# Shaping a helical minibinder against a thioredoxin

The target is thioredoxin from Candidatus Onthovivens merdipullorum: MLLHLEKGQNFKDLIKNGVVLVDFFATWCGPCKMLSPELEKLAEKRTDINVLKVDIDEFEEIAAEYNIRVVPTLILFKDGANLSVSTGFKPLPSLEKFVDTAF

The starting design is an 86-residue minibinder: GQEEEEQRKIEEVLEQVRRRAREDREFLRQLLSYLESGDYEKALALMRKNGIDVSGVFPPEKEPSLKLVFKFYTQLYDLAKSLANQ

Computed backbone of the complex, before any changes:
Amino acid sequence: MLLHLEKGQNFKDLIKNGVVLVDFFATWCGPCKMLSPELEKLAEKRTDINVLKVDIDEFEEIAAEYNIRVVPTLILFKDGANLSVSTGFKPLPSLEKFVDTAF
Amino acid sequence: GQEEEEQRKIEEVLEQVRRRAREDREFLRQLLSYLESGDYEKALALMRKNGIDVSGVFPPEKEPSLKLVFKFYTQLYDLAKSLANQ
């Protein structure tokens, strides 16, 4: 399932259970726009993960907490634990390899 | 406008990075490694050590905005990645 973080939602609650792939993005970021349809395909293909999109301009404090300075940046969480970080664009096959490391 | 001035300052730093990377492939490798690991303090220090003037983006008397920092490092990463693939 693919969700955008909304104001009023608790980020920590959304990542605390299962495998969650977090996409830190910005609306002015070209590679982020290219990544978005790849993430949609991933979320459609993989029912064993959730994809959470976080706009760094709307959630600056979360981006700062995780030391995000480049968009897009992907963080893979397993049961609330940060497993790995990926910087830059990834096509669907690379996204699948990346999330498979949580299993 | 002001966004164009910020972009010009970013591009001045990136041009210096491109020139230095042409001269020293180890500089490029180290820079990309720090950016991929999220070690932005070391990336910045490496650029300064290599004679790159970053003051247009990181002036000594002011903190740059988070948006400017994001734009700079994102473009820097894209450049470094592109150069490494040549």

The site on the target combines a hydrophobic patch, formed by W28, I56, A63, I68, V70 and V71, with the charged residues D57, E60 and R69 and the strand residue T87. The binder meets it mainly with helix 4, which carries L66, F70, K71, Y73, T74 and Y77, while helix 3 contributes Y40.

All structures and effects on binding described here are computed, not measured. Each variant is built on the incumbent, the best design so far, and compared with it.

## 1. F70T

F70T ranks far lower than the starting design. The binder's F70, on helix 4, reaches across the target's hydrophobic patch and also meets target R69. With threonine, the complex can no longer be modelled reliably. In these surroundings, a small, partly polar side chain probably leaves too much of the patch uncovered.

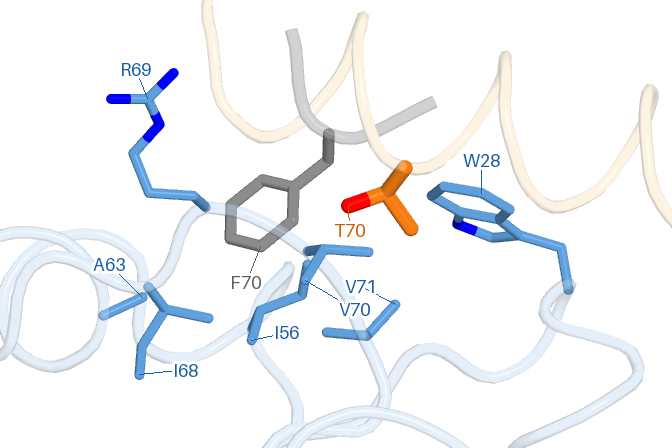
F70T beside target W28, I56 and I68 to V71, with the old side chain gray, the new one orange and target residues blue. Dashes in these pictures mark polar contacts in a single prediction; some don't hold up in repeat predictions, and the text doesn't count them.

## 2. Y40F

Y40F is predicted to diminish binding sharply. The binder's Y40 lies against target R69 and V70, and removing just its hydroxyl leaves the binding mode uncertain. A polar tip may suit this spot beside an arginine, although the contacts show no hydrogen bond that would explain the loss.

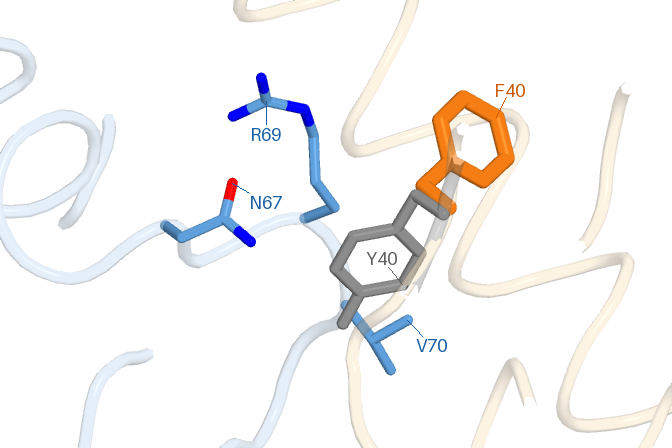
Y40F, laid onto the earlier design's pose, near target N67, R69 and V70.

## 3. Q30K

With Q30K, predicted binding is essentially unchanged. Neither side chain at this helix 2 position makes lasting contact with the target, so the added charge probably has no partner there. The starting design remains the incumbent.

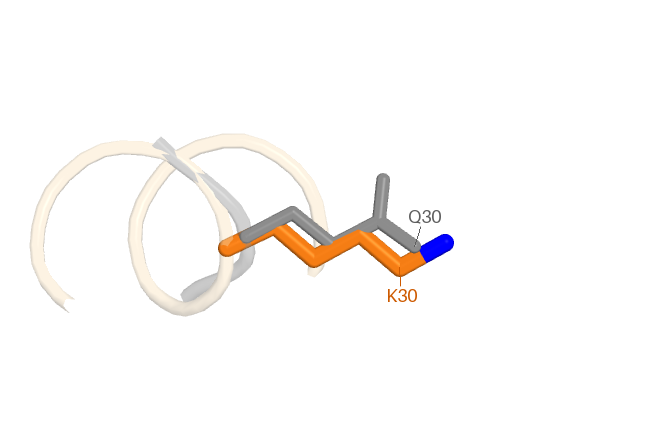
Q30K, with no target residue close enough to be drawn.

## 4. L66I + T74I

L66I + T74I underperforms badly in silico. In the incumbent, binder L66 rests against target E60, while binder T74 touches target V71 and hydrogen-bonds to its backbone. Isoleucine cannot make that side-chain bond, which may be why no dependable complex emerges, but the branching introduced at position 66 could also be responsible.

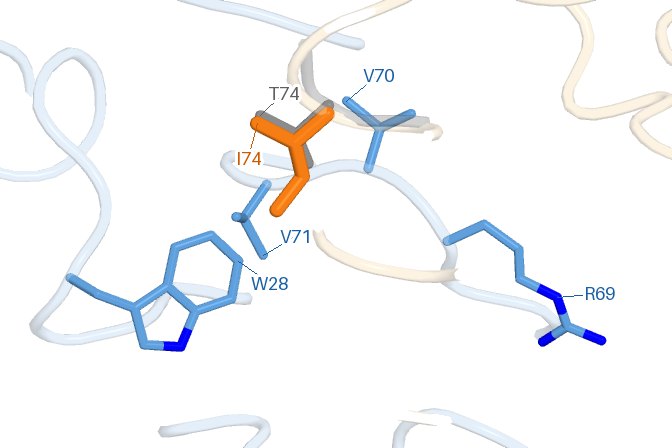
T74I, laid onto the earlier design's pose, near target W28, R69, V70 and V71.

## 5. Y40N

Y40N ranks much lower. Asparagine is polar but short, and probably cannot cover target R69 and V70 as tyrosine does; the binder's placement becomes doubtful. So far, neither a ring alone nor a small polar group replaces tyrosine.

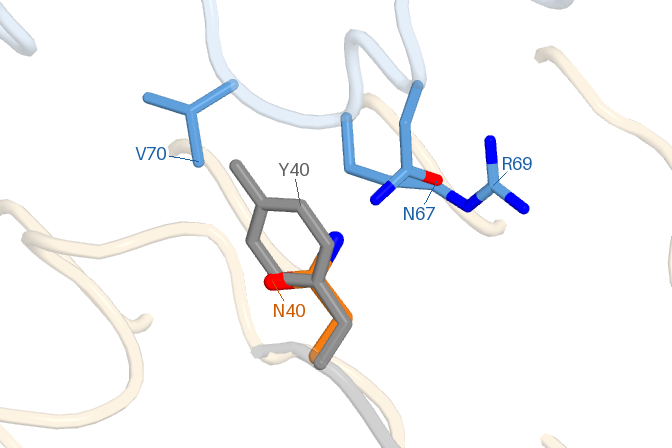
Y40N, laid onto the earlier design's pose, near target N67, R69 and V70.

## 6. F70Y

For F70Y, predicted binding is greatly reduced, and the model settles on no trustworthy arrangement. The mutation adds a hydroxyl to a ring surrounded largely by nonpolar target side chains, where the extra length and polarity are plausibly hard to accommodate.

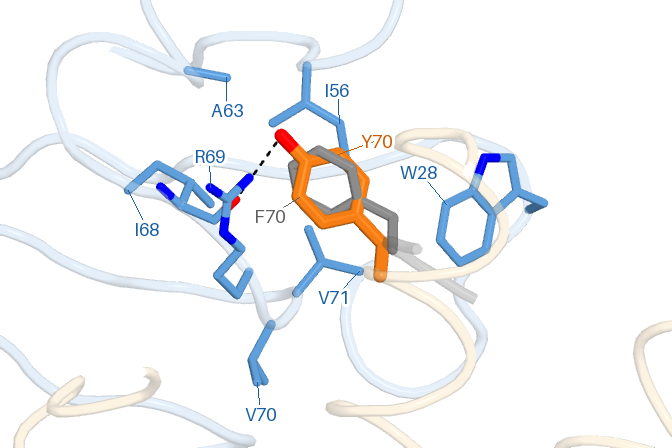
F70Y among target W28, I56, A63 and I68 to V71.

## 7. Y40E + F70I

Y40E + F70I ranks higher and becomes the incumbent. Binder E40 forms a salt bridge with target R69 but gives up target V70. Binder I70 keeps the phenylalanine's partners except target A63, which binder L66 now touches along with A64.

There are costs: binder Y73 leaves target R69, and binder Y77 loses target V70 and its hydrogen bond to the T87 backbone. This variant alone cannot say which mutation brings the gain.

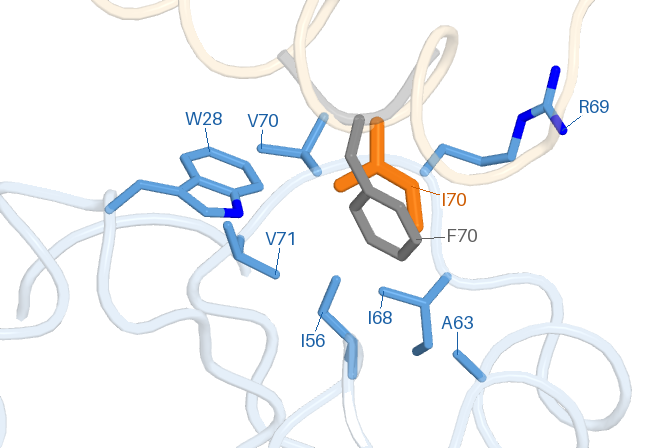
F70I among target W28, I56, A63 and I68 to V71.

## 8. E40Q + I70V + D78G

E40Q + I70V + D78G ranks far below the new incumbent, and its docking is unreliable. Glutamine removes the charge that paired with target R69, and valine offers the hydrophobic patch less surface. Binder D78 only grazes target P31, but glycine could loosen helix 4. Any of these may contribute.

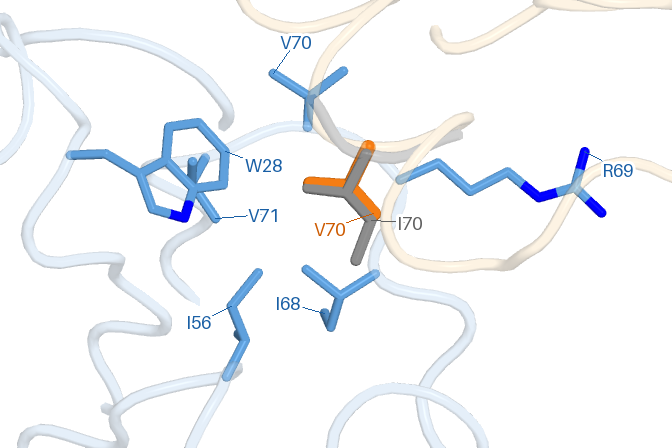
I70V among target W28, I56 and I68 to V71.

## 9. K67R + I70T + K71Y

K67R + I70T + K71Y ranks about level with the incumbent and is not carried forward. Binder R67 turns a simple contact with target D57 into a salt bridge, binder Y71 lies against target W28 as the lysine did, and binder L66 gains target E60. Binder T70 retains only target I56 and R69. Gains nearby may offset its thinner coverage, since threonine fares far better here than in variant 1.

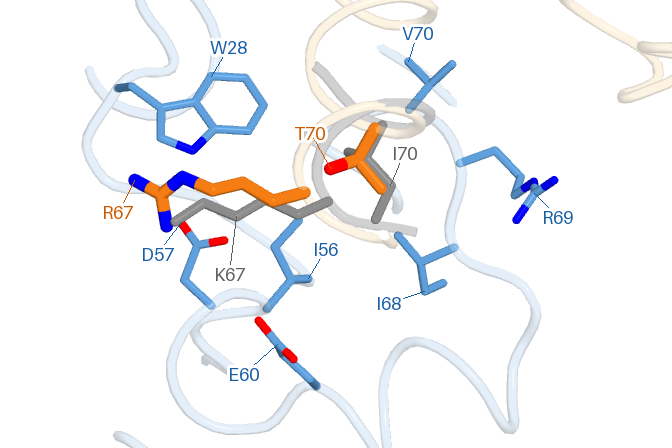
I70T and K67R near target W28, I56, D57, E60 and R69.

## 10. I70L

I70L is predicted to diminish binding severely, with no credible complex obtained. Leucine matches isoleucine in size and hydrophobicity but branches farther from the backbone. The fit between target W28, I56 and I68 to V71 therefore seems sensitive to shape.

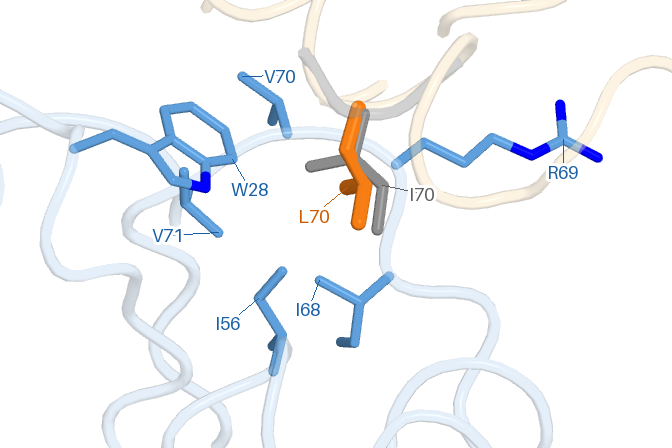
I70L among target W28, I56 and I68 to V71.

## 11. V69T + K81P

V69T + K81P underperforms by a wide margin in silico. Binder V69 merely brushes target R69 and binder K81 has no persistent partner, so their contacts hardly explain why the complex becomes uncertain. Proline may disrupt helix 4, though its effect is not tested separately.

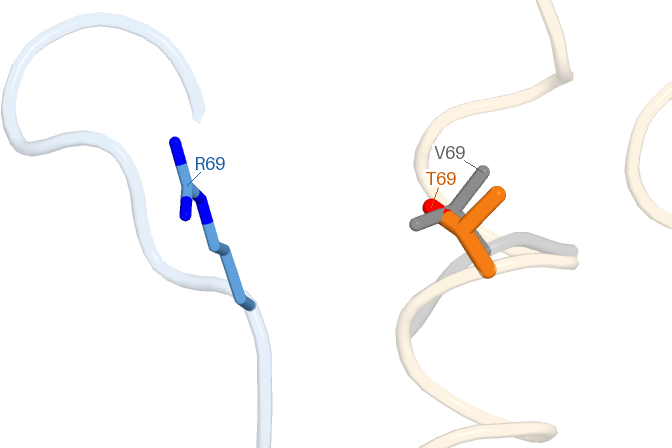
V69T beside target R69.

## 12. E40M + L66F

With E40M + L66F, predicted binding is reduced. Binder M40 still touches target R69 but cannot form the salt bridge. Binder F66 adds target E60 to the leucine's partners, A63 and A64, while binder Y73 and Y77 regain target R69 and V70, respectively. The lost charge pair may outweigh these additions, or the new ring may fit poorly beside binder I70.

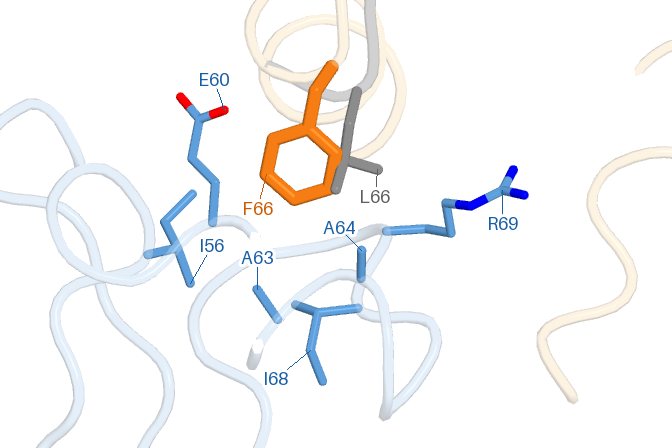
L66F near target I56, E60, A63 and A64.

## 13. E40Y

E40Y ranks far higher and takes over as the incumbent. The restored tyrosine covers both target R69 and V70, and binder Y73 and Y77 return to those residues, respectively. Binder L66 loses target A63 and binder I70 loses target V70. A broad ring with a polar tip appears to serve better than the salt bridge.

This design differs from the start only by F70I, so the advance in variant 7 can now be credited to isoleucine.

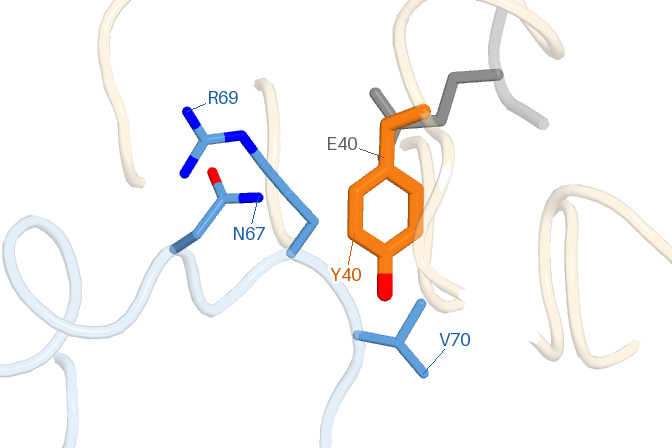
E40Y near target N67, R69 and V70.

## 14. R25P + L66F + I70T

R25P + L66F + I70T is predicted to boost binding, and all three mutations pass into the new incumbent. Binder F66 exchanges the leucine's contact with target A64 for I56, E60 and A63. Binder T70 keeps target W28, I56 and R69 but releases I68 and V71, and binder Y40 gains target N67. Position 25, on helix 2, stays clear of the target.

Positions 66 and 70 lie a helical turn apart, so the larger ring may cover ground that the smaller threonine leaves open. That would fit the poorer results in variants 1 and 12, but no mutation's share is isolated.

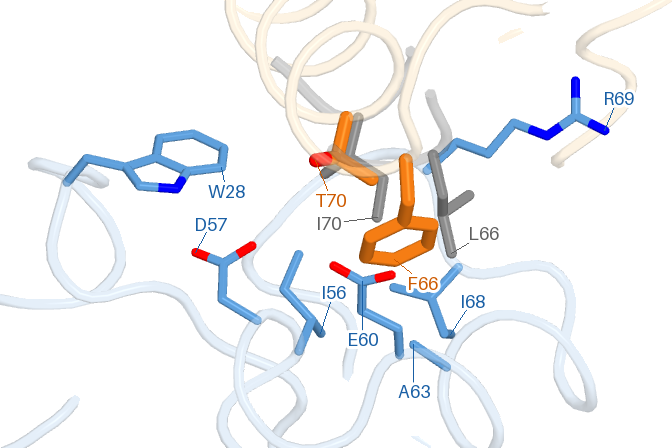
I70T and L66F near target W28, I56, E60, A63 and R69.

## 15. L35H + K71V + Y73W

L35H + K71V + Y73W ranks much lower. Binder V71 and W73 keep their predecessors' partners, target W28 and R69, while position 35 shifts its faint contact from target T87 to V70. Elsewhere, binder E36 loses a backbone hydrogen bond to target T87, and binder Y40 leaves target N67. The interface may be loosening along this edge, though the responsible mutation is unclear.

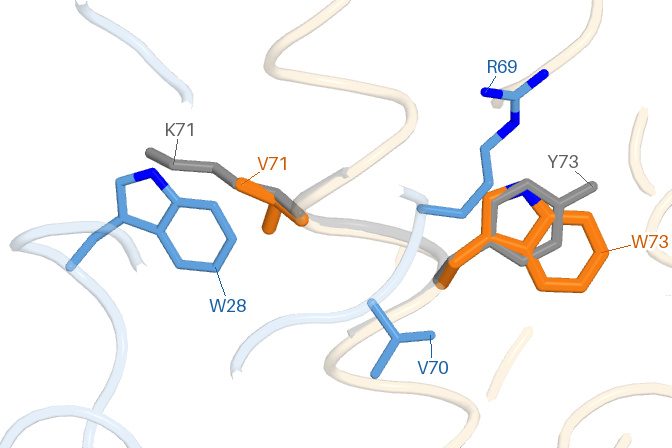
Y73W and K71V near target W28, R69 and V70.

## 16. L35N + K67R

L35N + K67R underperforms in silico. Binder R67 again forms a salt bridge with target D57, but binder N35 drops the leucine's light touch on target T87. Binder E36 and Y40 lose the same contacts as in variant 15. Both variants make position 35 polar, suggesting that leucine helps to position this part of the binder.

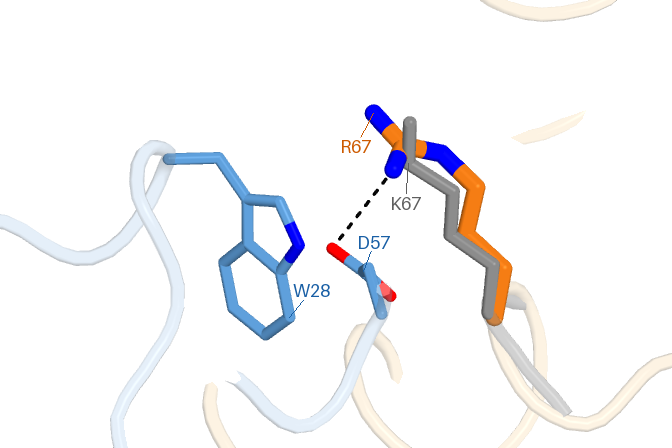
K67R near target W28 and D57.

## 17. E36R + F66W + Y73F

E36R + F66W + Y73F is predicted to diminish binding greatly. Binder W66 keeps target I56, E60 and A63, and binder F73 keeps target R69. Binder R36, however, only skims target T87, without the backbone hydrogen bond, and binder Y40 loses target N67. That bond may matter, but tryptophan's bulk or the missing hydroxyl could also contribute.

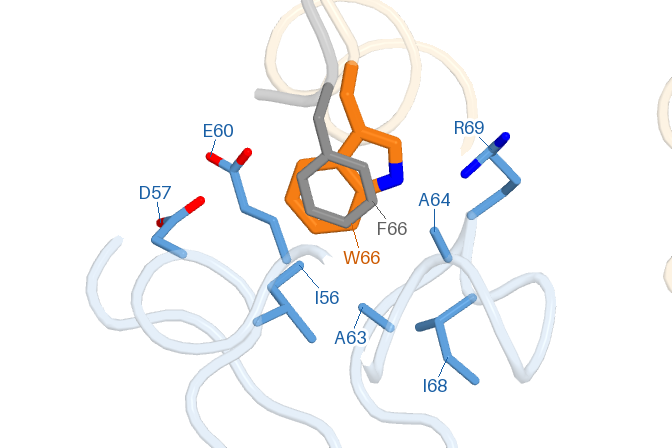
F66W near target I56, E60, A63 and R69.

## 18. F66M

F66M ranks lower. Methionine touches target R69 in place of I56, E60 and A63. With threonine at binder position 70, a flat, rigid ring seems to cover this helical edge of the site better than a flexible chain.

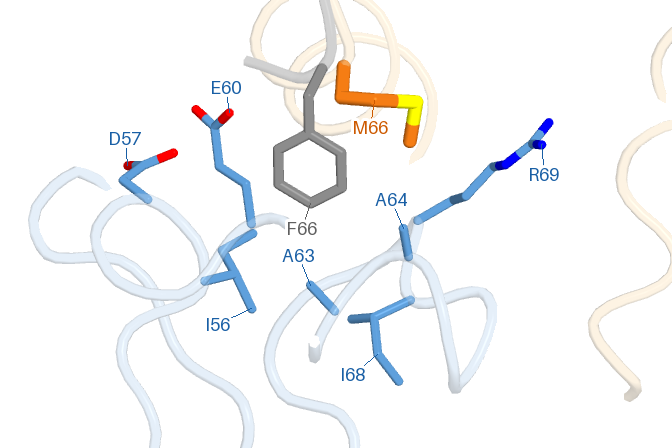
F66M near target I56, E60, A63 and R69.

## 19. F66M + Y77F

With F66M + Y77F, predicted binding is sharply reduced. Binder M66 behaves as before. Binder F77 keeps target V70 but loses T87, G88 and the hydrogen bond to the T87 backbone; the contacts from binder E36 to target T87 and binder Y40 to target N67 also disappear. The drop exceeds that for F66M alone, pointing to the tyrosine hydroxyl as an anchor.

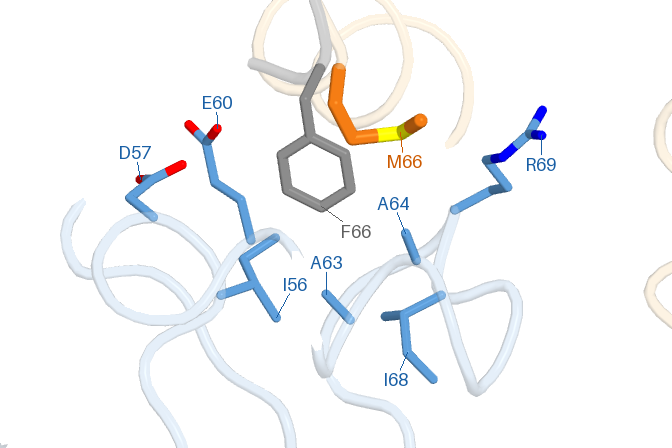
F66M near target I56, E60, A63 and R69.

## What this target wants from a binder

The best design is variant 14, which carries R25P + L66F + F70T relative to the start. It ranks far above the starting design, and its interface is predicted with confidence.

Its sequence is: GQEEEEQRKIEEVLEQVRRRAREDPEFLRQLLSYLESGDYEKALALMRKNGIDVSGVFPPEKEPSFKLVTKFYTQLYDLAKSLANQ

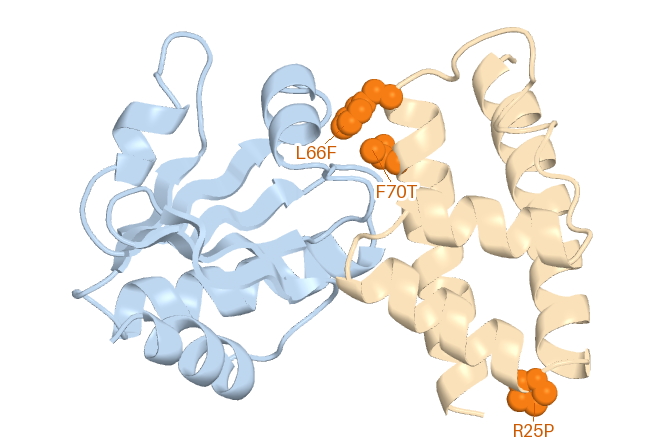
The whole final complex, with the target pale blue, the binder pale orange and side chains that differ from the start as orange spheres.

The predictions favor treating binder positions 66 and 70 as a pair over the target's hydrophobic patch. Isoleucine at 70 works beside leucine at 66, and threonine works beside phenylalanine in the top design, where R25P is also present. They also favor tyrosine at 40, against target N67, R69 and V70, and at 77, where it bonds to the target's T87 backbone.

The best model retains further binder contacts whose individual value is untested. T74 bonds to the backbone of target V71, while E36 and G38 make backbone hydrogen bonds to target T87 and N67. Binder K67, K71 and Y73 lie against target D57, W28 and R69, respectively.

The predictions argue against leucine or tyrosine at 70, methionine at 66, and removing the hydroxyl at 40 or 77. Evidence from combined mutations also cautions against polar residues at 35 and glycine or proline in helix 4. Salt bridges to target D57 or R69 bring no demonstrated advantage over the residues they replace; the models favor well-fitted side chains, supported by hydrogen bonds to the target's backbone.